The target is a bacterial YdhG-like domain-containing protein.

Target sequence: MNSAKRPKNISEYINSAPKQAQKKLREMRATVRSAAPKAREEIKWSMPAFSGRRILVMFAVFKKHIGFYPTPSAVRAFAKELKKYSYARGSIQFPLDKPLPKSLVKKITVFRVRESNEQDKKWRP

Starting nanobody, numbered sequentially: QLQLVESGGGLVQAGGSMRLSCAASRNSGFPAMGWHRQAPGKQRELVAKIEGFWTDYADSVKGRFTISRDNTKNTVYLQMNSLKVEDTAVYYCAALDVFLGRTYWGQGTQVTVSS

Folding the sequences together gives this model.
Amino acid sequence: MNSAKRPKNISEYINSAPKQAQKKLREMRATVRSAAPKAREEIKWSMPAFSGRRILVMFAVFKKHIGFYPTPSAVRAFAKELKKYSYARGSIQFPLDKPLPKSLVKKITVFRVRESNEQDKKWRP
Amino acid sequence: QLQLVESGGGLVQAGGSMRLSCAASRNSGFPAMGWHRQAPGKQRELVAKIEGFWTDYADSVKGRFTISRDNTKNTVYLQMNSLKVEDTAVYYCAALDVFLGRTYWGQGTQVTVSS
Repeated sequence: MNSAKRPKNISEYINSAPKQAQKKLREMRATVRSAAPKAREEIKWSMPAFSGRRILVMFAVFKKHIGFYPTPSAVRAFAKELKKYSYARGSIQFPLDKPLPKSLVKKITVFRVRESNEQDKKWRP
Repeated sequence: QLQLVESGGGLVQAGGSMRLSCAASRNSGFPAMGWHRQAPGKQRELVAKIEGFWTDYADSVKGRFTISRDNTKNTVYLQMNSLKVEDTAVYYCAALDVFLGRTYWGQGTQVTVSS
């Protein structure tokens, strides 16, 4: 059980993950960072998050996969590209025993950045 | 509408074991799920939660209860061993929607531990 030690940042999260998942978690972080270079990296709900004015994407490690949480709108927008993955309304599973689809992760993250920017343009105090 | 459905509650003798299950009506892939309980006359309290790889337990259940889940089924489990009379409560499943900042709750299932 890991309840005694909670990570404060994404580096600590990755370092406390199972060793066999650490490389793929670093790949995920780097890919998301490249797609959202202005986002703040933080821990939300004990999971890695990339945020602007709102959370853009989150990810987490599980026994056999990385869960990627880009919102329901992003999942709908990329449904064709997601057919070979297990996914739900707001989540996508990337198997640990398969290569991370970096191009797809990047495209989904860019979509979220653009969507969030459009929402900001509609904001009126 | 999303619903959380608990099962597995009932009557058990002290020292016994029981397993609770909770399934979401849709595969939402919740990043965090957990169990709370409310004994008569008391406030609802956290029993166990699982957030990605991390688990947390109330001190009163550590070493006796185990939370687990299967994200492909969108289901969370609570294995309760060495049950005590003070574990008697309504047990509620909870799931967190991080983008809405909202906790979904099940209807609750009664667990009664007799001496």

All structures and changes in binding described here are computational predictions, and none has been confirmed by measurement.

The starting nanobody is the first template and receives R26W+P31L+G52D. In CDR1, R26 lies near the like-charged target R89, and P31 rests on target M47 and Y69. In CDR2, G52 grazes target V61 and F62. The variant is predicted to bind more weakly than the template. It cannot be placed reliably on the target, though a carboxylate beside two hydrophobic residues is one plausible cost.

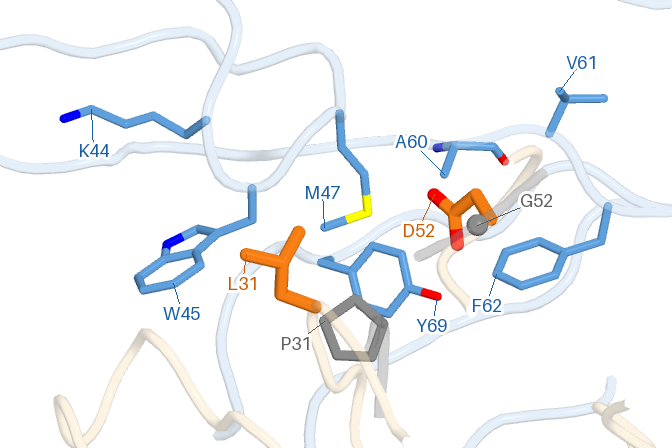
P31L and G52D overlaid on the template's pose near target M47, V61, F62 and Y69, with old side chains gray, new ones orange and target residues blue. The close-ups each come from a single predicted structure, whose polar contacts are dashed; the description keeps to bonds found in a majority of the models.

S28V+A32I alters two CDR1 residues: S28 brushes target A88, G90 and S91, while A32 has no consistent partner. This binder is expected to underperform the template. Its binding geometry is uncertain, so contacts cannot explain the loss.

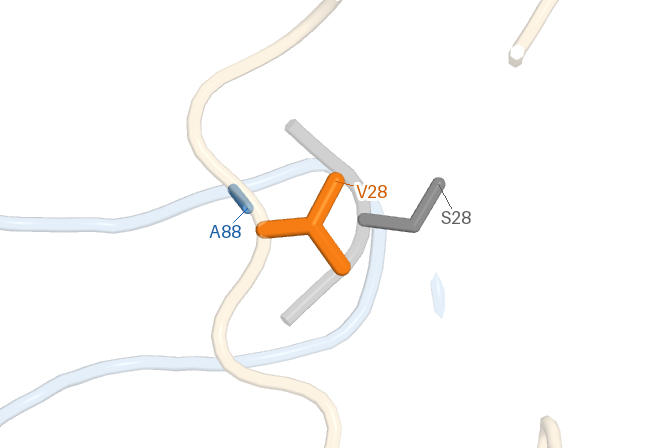
S28V beside target A88.

P31I+F53Y replaces the proline lying against target M47 and Y69 and adds a hydroxyl to the CDR2 ring that meets target P18. The prediction is a probable loss in affinity. No dependable complex emerges, and either altered loop shape or the larger ring could be responsible.

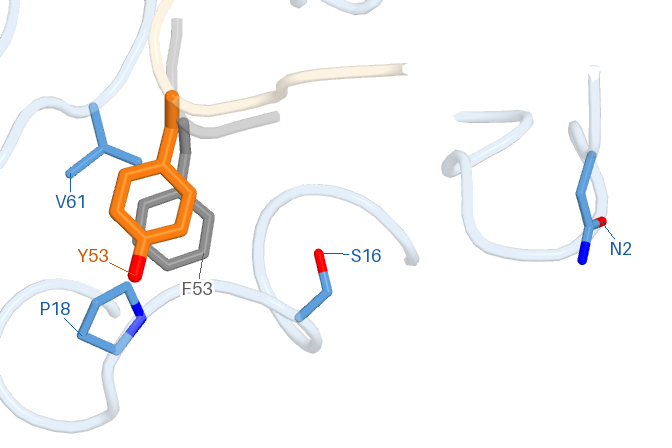
F53Y near target S16, P18 and V61.

T55R+Y57D+F99E introduces three charges. T55 skims target M1, N2 and R6, Y57 lies on target M1, and F99 in CDR3 contacts target I55, Y69 and T71. Computed binding comes out weaker than for the template. The pose is unresolved, but trading two aromatic rings for carboxylates probably sacrifices nonpolar packing.

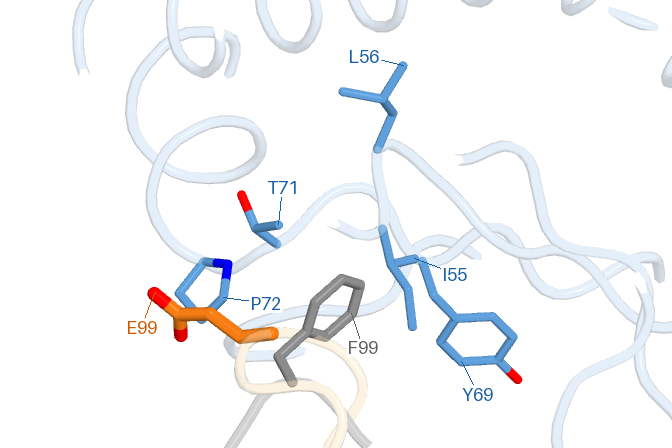
F99E near target I55, Y69 and T71.

In N27F+P31I+K49Y, the outgoing N27 sits against target A88, P31 meets target M47 and Y69, and K49 just reaches target R6. The substitutions are predicted to weaken binding, and they yield no trustworthy pose. P31I has now appeared in two unfavorable variants, suggesting a poor fit for isoleucine without isolating it.

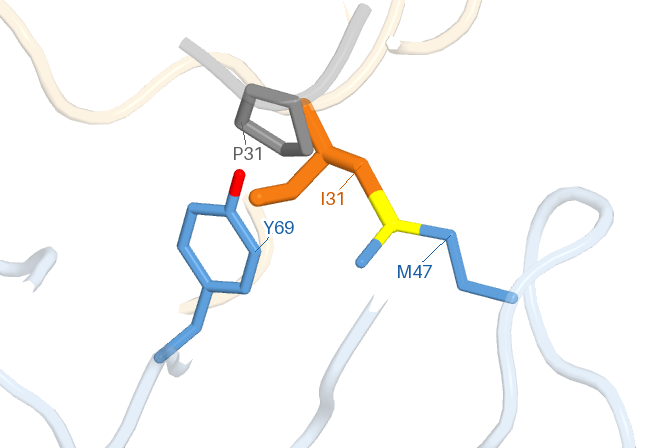
P31I beside target M47 and Y69.

G52L+F53W+W54Q rewrites a stretch of CDR2. G52 lightly touches target V61 and F62, F53 contacts target P18, and W54 spreads over target N2, R6, P7 and S16. Against the template, the variant binds more weakly in the calculation. Its placement is unclear, with crowding at 52 and 53 and loss of the broad indole at 54 both possible causes.

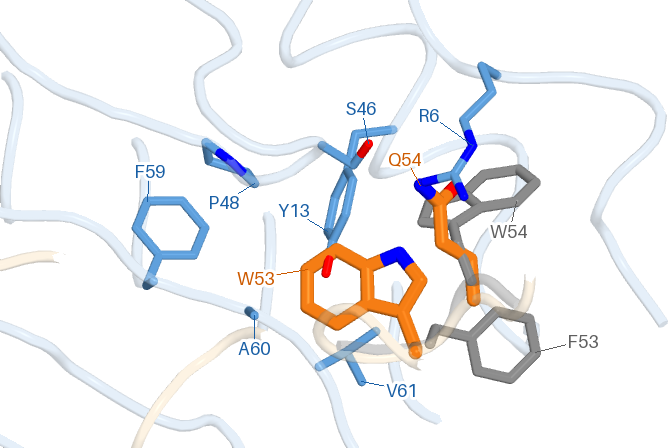
W54Q and F53W overlaid on the template's pose near target R6, Y13 and V61.

E51I+L96I removes a CDR2 glutamate that forms a salt bridge with target R6 and a hydrogen bond with target S46, and reshapes a CDR3 leucine resting on target W45. The binder is predicted to roughly match the template, which is retained. I51 lies against target S46 and M47, and I96 still meets target W45. New nonpolar contact may offset the lost polar interactions.

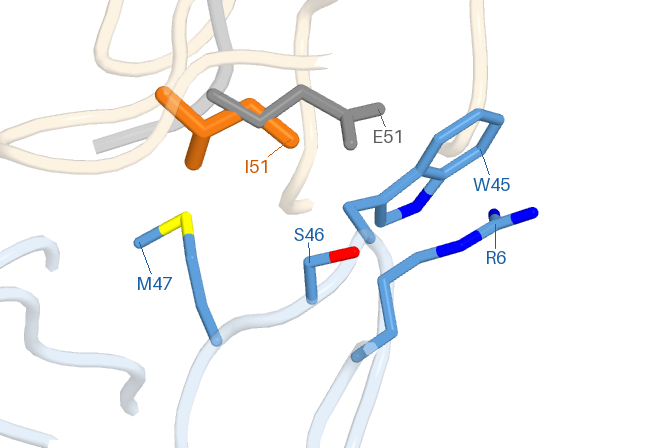
E51I among target R6, S46 and M47.

E51M+G52W replaces the same glutamate, partner of target R6 and S46, along with the glycine beside target V61 and F62. The modelling points to a loss in affinity and gives no reliable pose. Since a hydrophobic residue was tolerated at 51, the bulky tryptophan at 52 is the likelier cause.

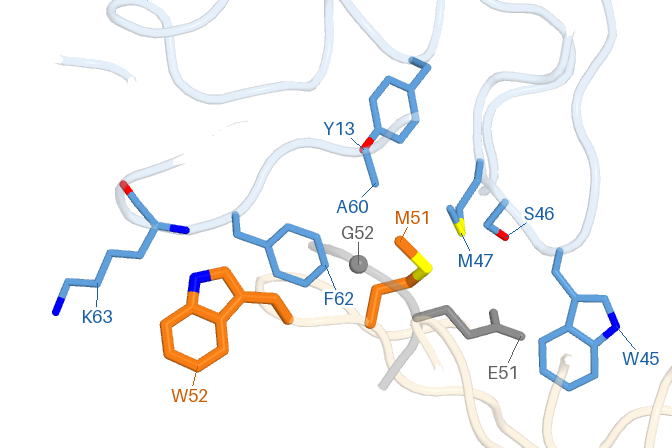
E51M and G52W near target Y13, S46, M47 and F62.

A32I+F53V enlarges an alanine that has no stable contact and shrinks the residue on target P18. Predicted binding comes out stronger, and this variant becomes the template. I32 reaches target W45, while V53 nestles among target P18, V61 and F62 and forms a backbone-to-backbone hydrogen bond with V61. In CDR3, V98 gains a backbone hydrogen bond to target W45, and F99 picks up target M58. The compact valine may let CDR2 approach the target strand more closely, although the two substitutions cannot be credited separately.

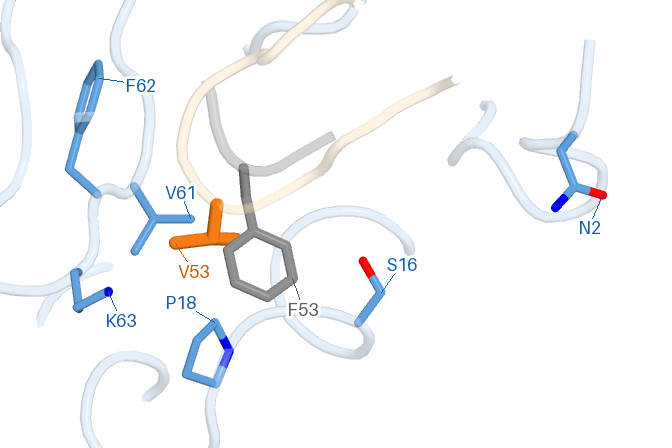
F53V among target P18, V61 and F62.

N27Q+L100T is made on this new template, where N27 contacts target A88 and shares a main-chain hydrogen bond with target R89, and L100 has no regular partner. The pair is predicted to strengthen binding and is carried forward. Q27 only grazes target A88 and R89, and T100 makes no lasting contact, so the contacts do not account for the gain.

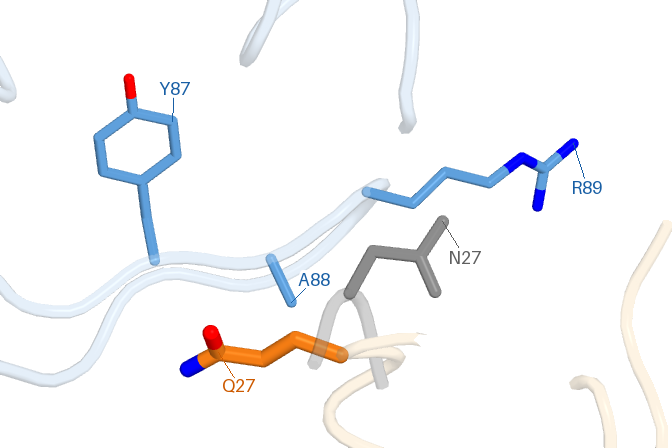
N27Q beside target Y87, A88 and R89.

V53T+V98T swaps a methyl for a hydroxyl in two valines. V53 contacts target P18, V61, F62 and K63, V98 contacts target W45 and M58, and each makes a backbone hydrogen bond. The variant is predicted to bind far more weakly than the template, with no well-defined pose. Because threonine nearly preserves valine's shape, polarity at one or both hydrophobic sites is the likely problem.

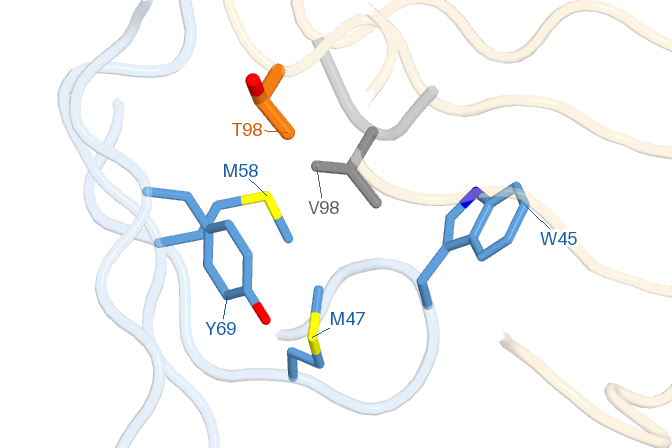
V98T near target W45, M47 and M58.

P31A+G101H trims the proline on target M47 and Y69 and adds a ring to a CDR3 glycine that skims target W45. The binder is expected to underperform the template. A31 keeps the proline's partners and H101 settles on target W45, but I32 and L96 both lose that tryptophan. The histidine may displace more useful packing.

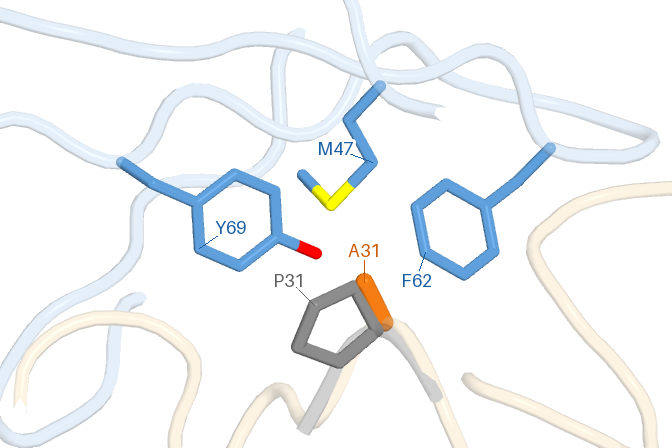
P31A near target M47, F62 and Y69.

S28Y+V98M enlarges a serine at the edge of target A88 and S91 and the valine against target W45 and M58. The computed result is a probable loss in affinity. Y28 reaches target R89, and M98 keeps the valine's contacts and backbone hydrogen bond while adding target Y69. These added contacts leave the decline unexplained, although ordering a flexible methionine may carry a cost.

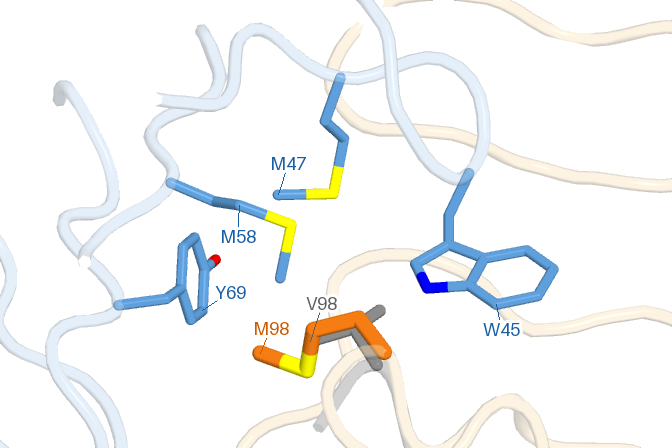
V98M among target W45, M58 and Y69.

S28N+V98D+G101V changes the serine near target A88 and S91, the valine on target W45 and M58, and the glycine bordering that same tryptophan. Predicted binding comes out far weaker than for the template. No credible pose is obtained, but burying aspartate in the hydrophobic site at 98 is a likely contributor.

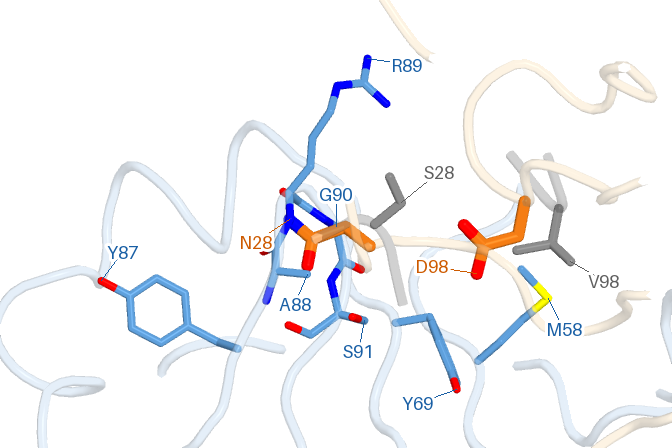
V98D and S28N overlaid on the template's pose near target M58, Y69, A88 and S91.

In R26N+P31Y+D56S, R26 and D56 only brush target R89 and N2, respectively, while P31 lies on target M47 and Y69. The substitutions are predicted to strengthen binding, and the variant becomes the template. Y31 hydrogen-bonds to target Y13 and fits against target S46, M47, A60 and F62. E51 regains its hydrogen bond to target S46, although I32 loses target W45 and V53 loses its backbone bond to target V61. Tyrosine plausibly fills a largely hydrophobic recess while satisfying its hydroxyl. N26 and S56 have no steady partners, but removing a positive charge near target R89 may also help.

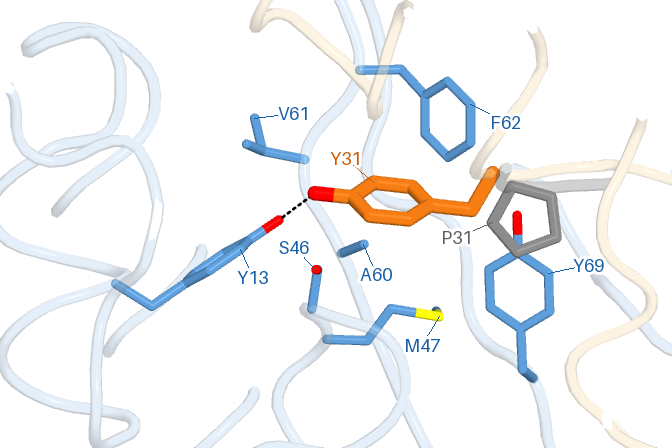
P31Y among target Y13, S46, M47, A60 and F62.

K49R+W54F+F99I acts on a template in which K49 is near the like-charged target R6, W54 covers target Y13, S16, A17 and V61, and F99 contacts target M58, Y69, T71, P72 and G90. The variant is modelled as binding far more weakly, and its position on the target is undetermined. The smaller side chains at 54 and 99 probably cannot cover the same surfaces, while arginine preserves any repulsion.

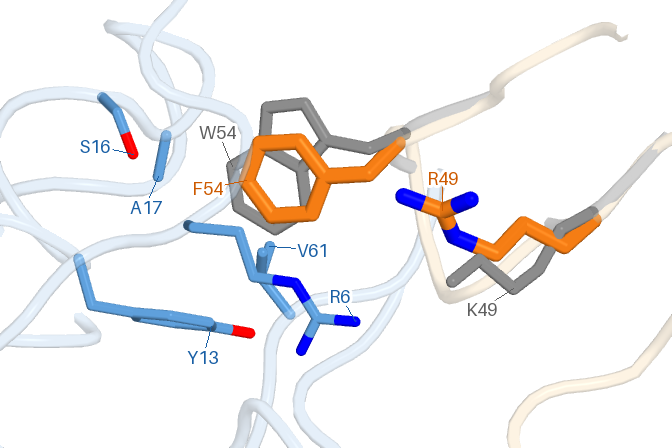
W54F and K49R overlaid on the template's pose near target R6, Y13, S16 and V61.

V53M+V98I lengthens two valines, V53 on target P18, V61 and F62, and V98 on target W45, M47 and M58. The binder is predicted to fall far short of the template. M53 loses target P18, and I98 trades target M47 for Y69. Despite some new packing elsewhere, Y31 loses its hydrogen bond to target Y13 and its contact with target S46, and the G29 backbone loses its bond to target Y69. Extra bulk at these snug sites appears to shift CDR1.

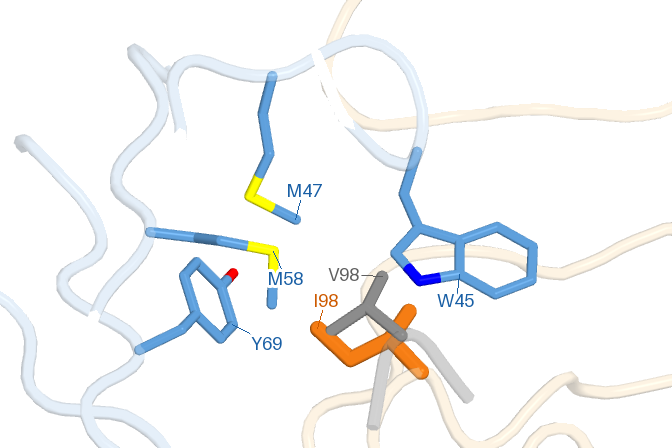
V98I among target W45, M47, M58 and Y69.

F99L+G101V replaces the ring spanning target M58, Y69, T71, P72 and G90, together with the glycine next to target W45. The prediction is a likely loss in affinity. V101 leans on target W45, but L99 retains only target P72 and G90. Backbone hydrogen bonds from Q27 to target R89 and from V98 to target W45 disappear. Leucine seems too small for this site, and valine may disturb the loop.

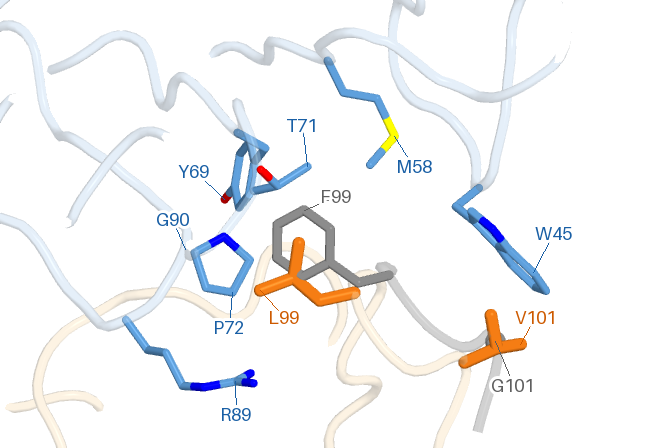
F99L and G101V near target W45, Y69, P72 and G90.

E51G+G101E removes the side chain that hydrogen-bonds to target S46 and puts an acid where glycine skims target W45. Computed binding comes out far weaker than for the template. With no reliable pose, the cause is conjectural: glycine may leave a gap or loosen CDR2, and glutamate may sit poorly beside the indole.

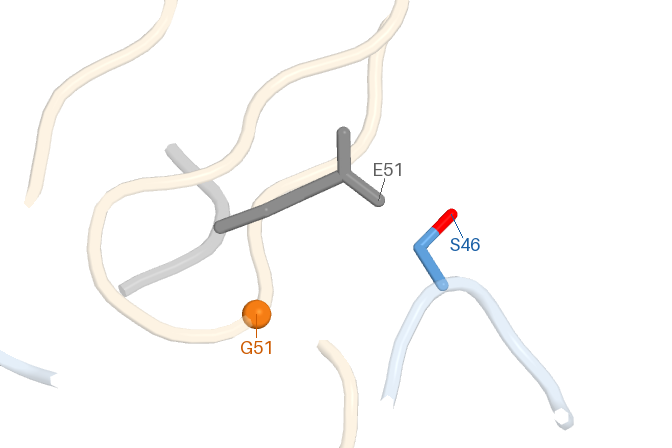
E51G beside target S46.

The best design overall carries R26N+N27Q+P31Y+A32I+F53V+D56S+L100T. It is predicted to bind far better than the starting nanobody, and its interface is modelled with confidence.

Final sequence: QLQLVESGGGLVQAGGSMRLSCAASNQSGFYIMGWHRQAPGKQRELVAKIEGVWTSYADSVKGRFTISRDNTKNTVYLQMNSLKVEDTAVYYCAALDVFTGRTYWGQGTQVTVSS

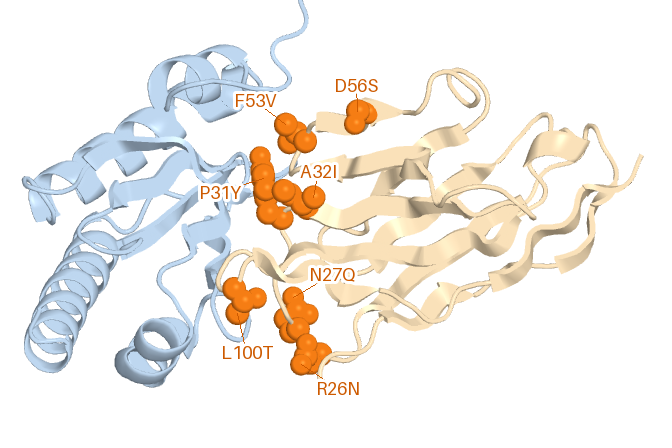
The whole final complex, with the target pale blue, the binder pale orange and side chains that differ from the start as orange spheres.

The predictions favor a binder that covers this target's hydrophobic surface with three aromatic residues and two compact valines. Y31 lies against target M47, A60 and F62 and hydrogen-bonds to target Y13. W54 covers the target surface around Y13, S16 and A17, and F99 spans target M58, Y69, T71 and P72. V53 fits among target P18, V61 and F62, while V98 fits against target W45, M47 and M58, with L96 also on that tryptophan. Backbone hydrogen bonds from Q27, G29 and V98 to target R89, Y69 and W45, respectively, support this packing. E51 bonds to target S46, although isoleucine is tolerated there in the starting background.

The predictions disfavor polar or larger replacements for the valines at binder positions 53 and 98, smaller or charged residues at 54 and 99, and side chains in place of the glycines at 52 and 101. Variants that replace S28 or put glycine at 51 also rank lower. Because every variant combines substitutions, these preferences are inferences. Together they favor matching side-chain size and polarity to each site over simply adding contacts.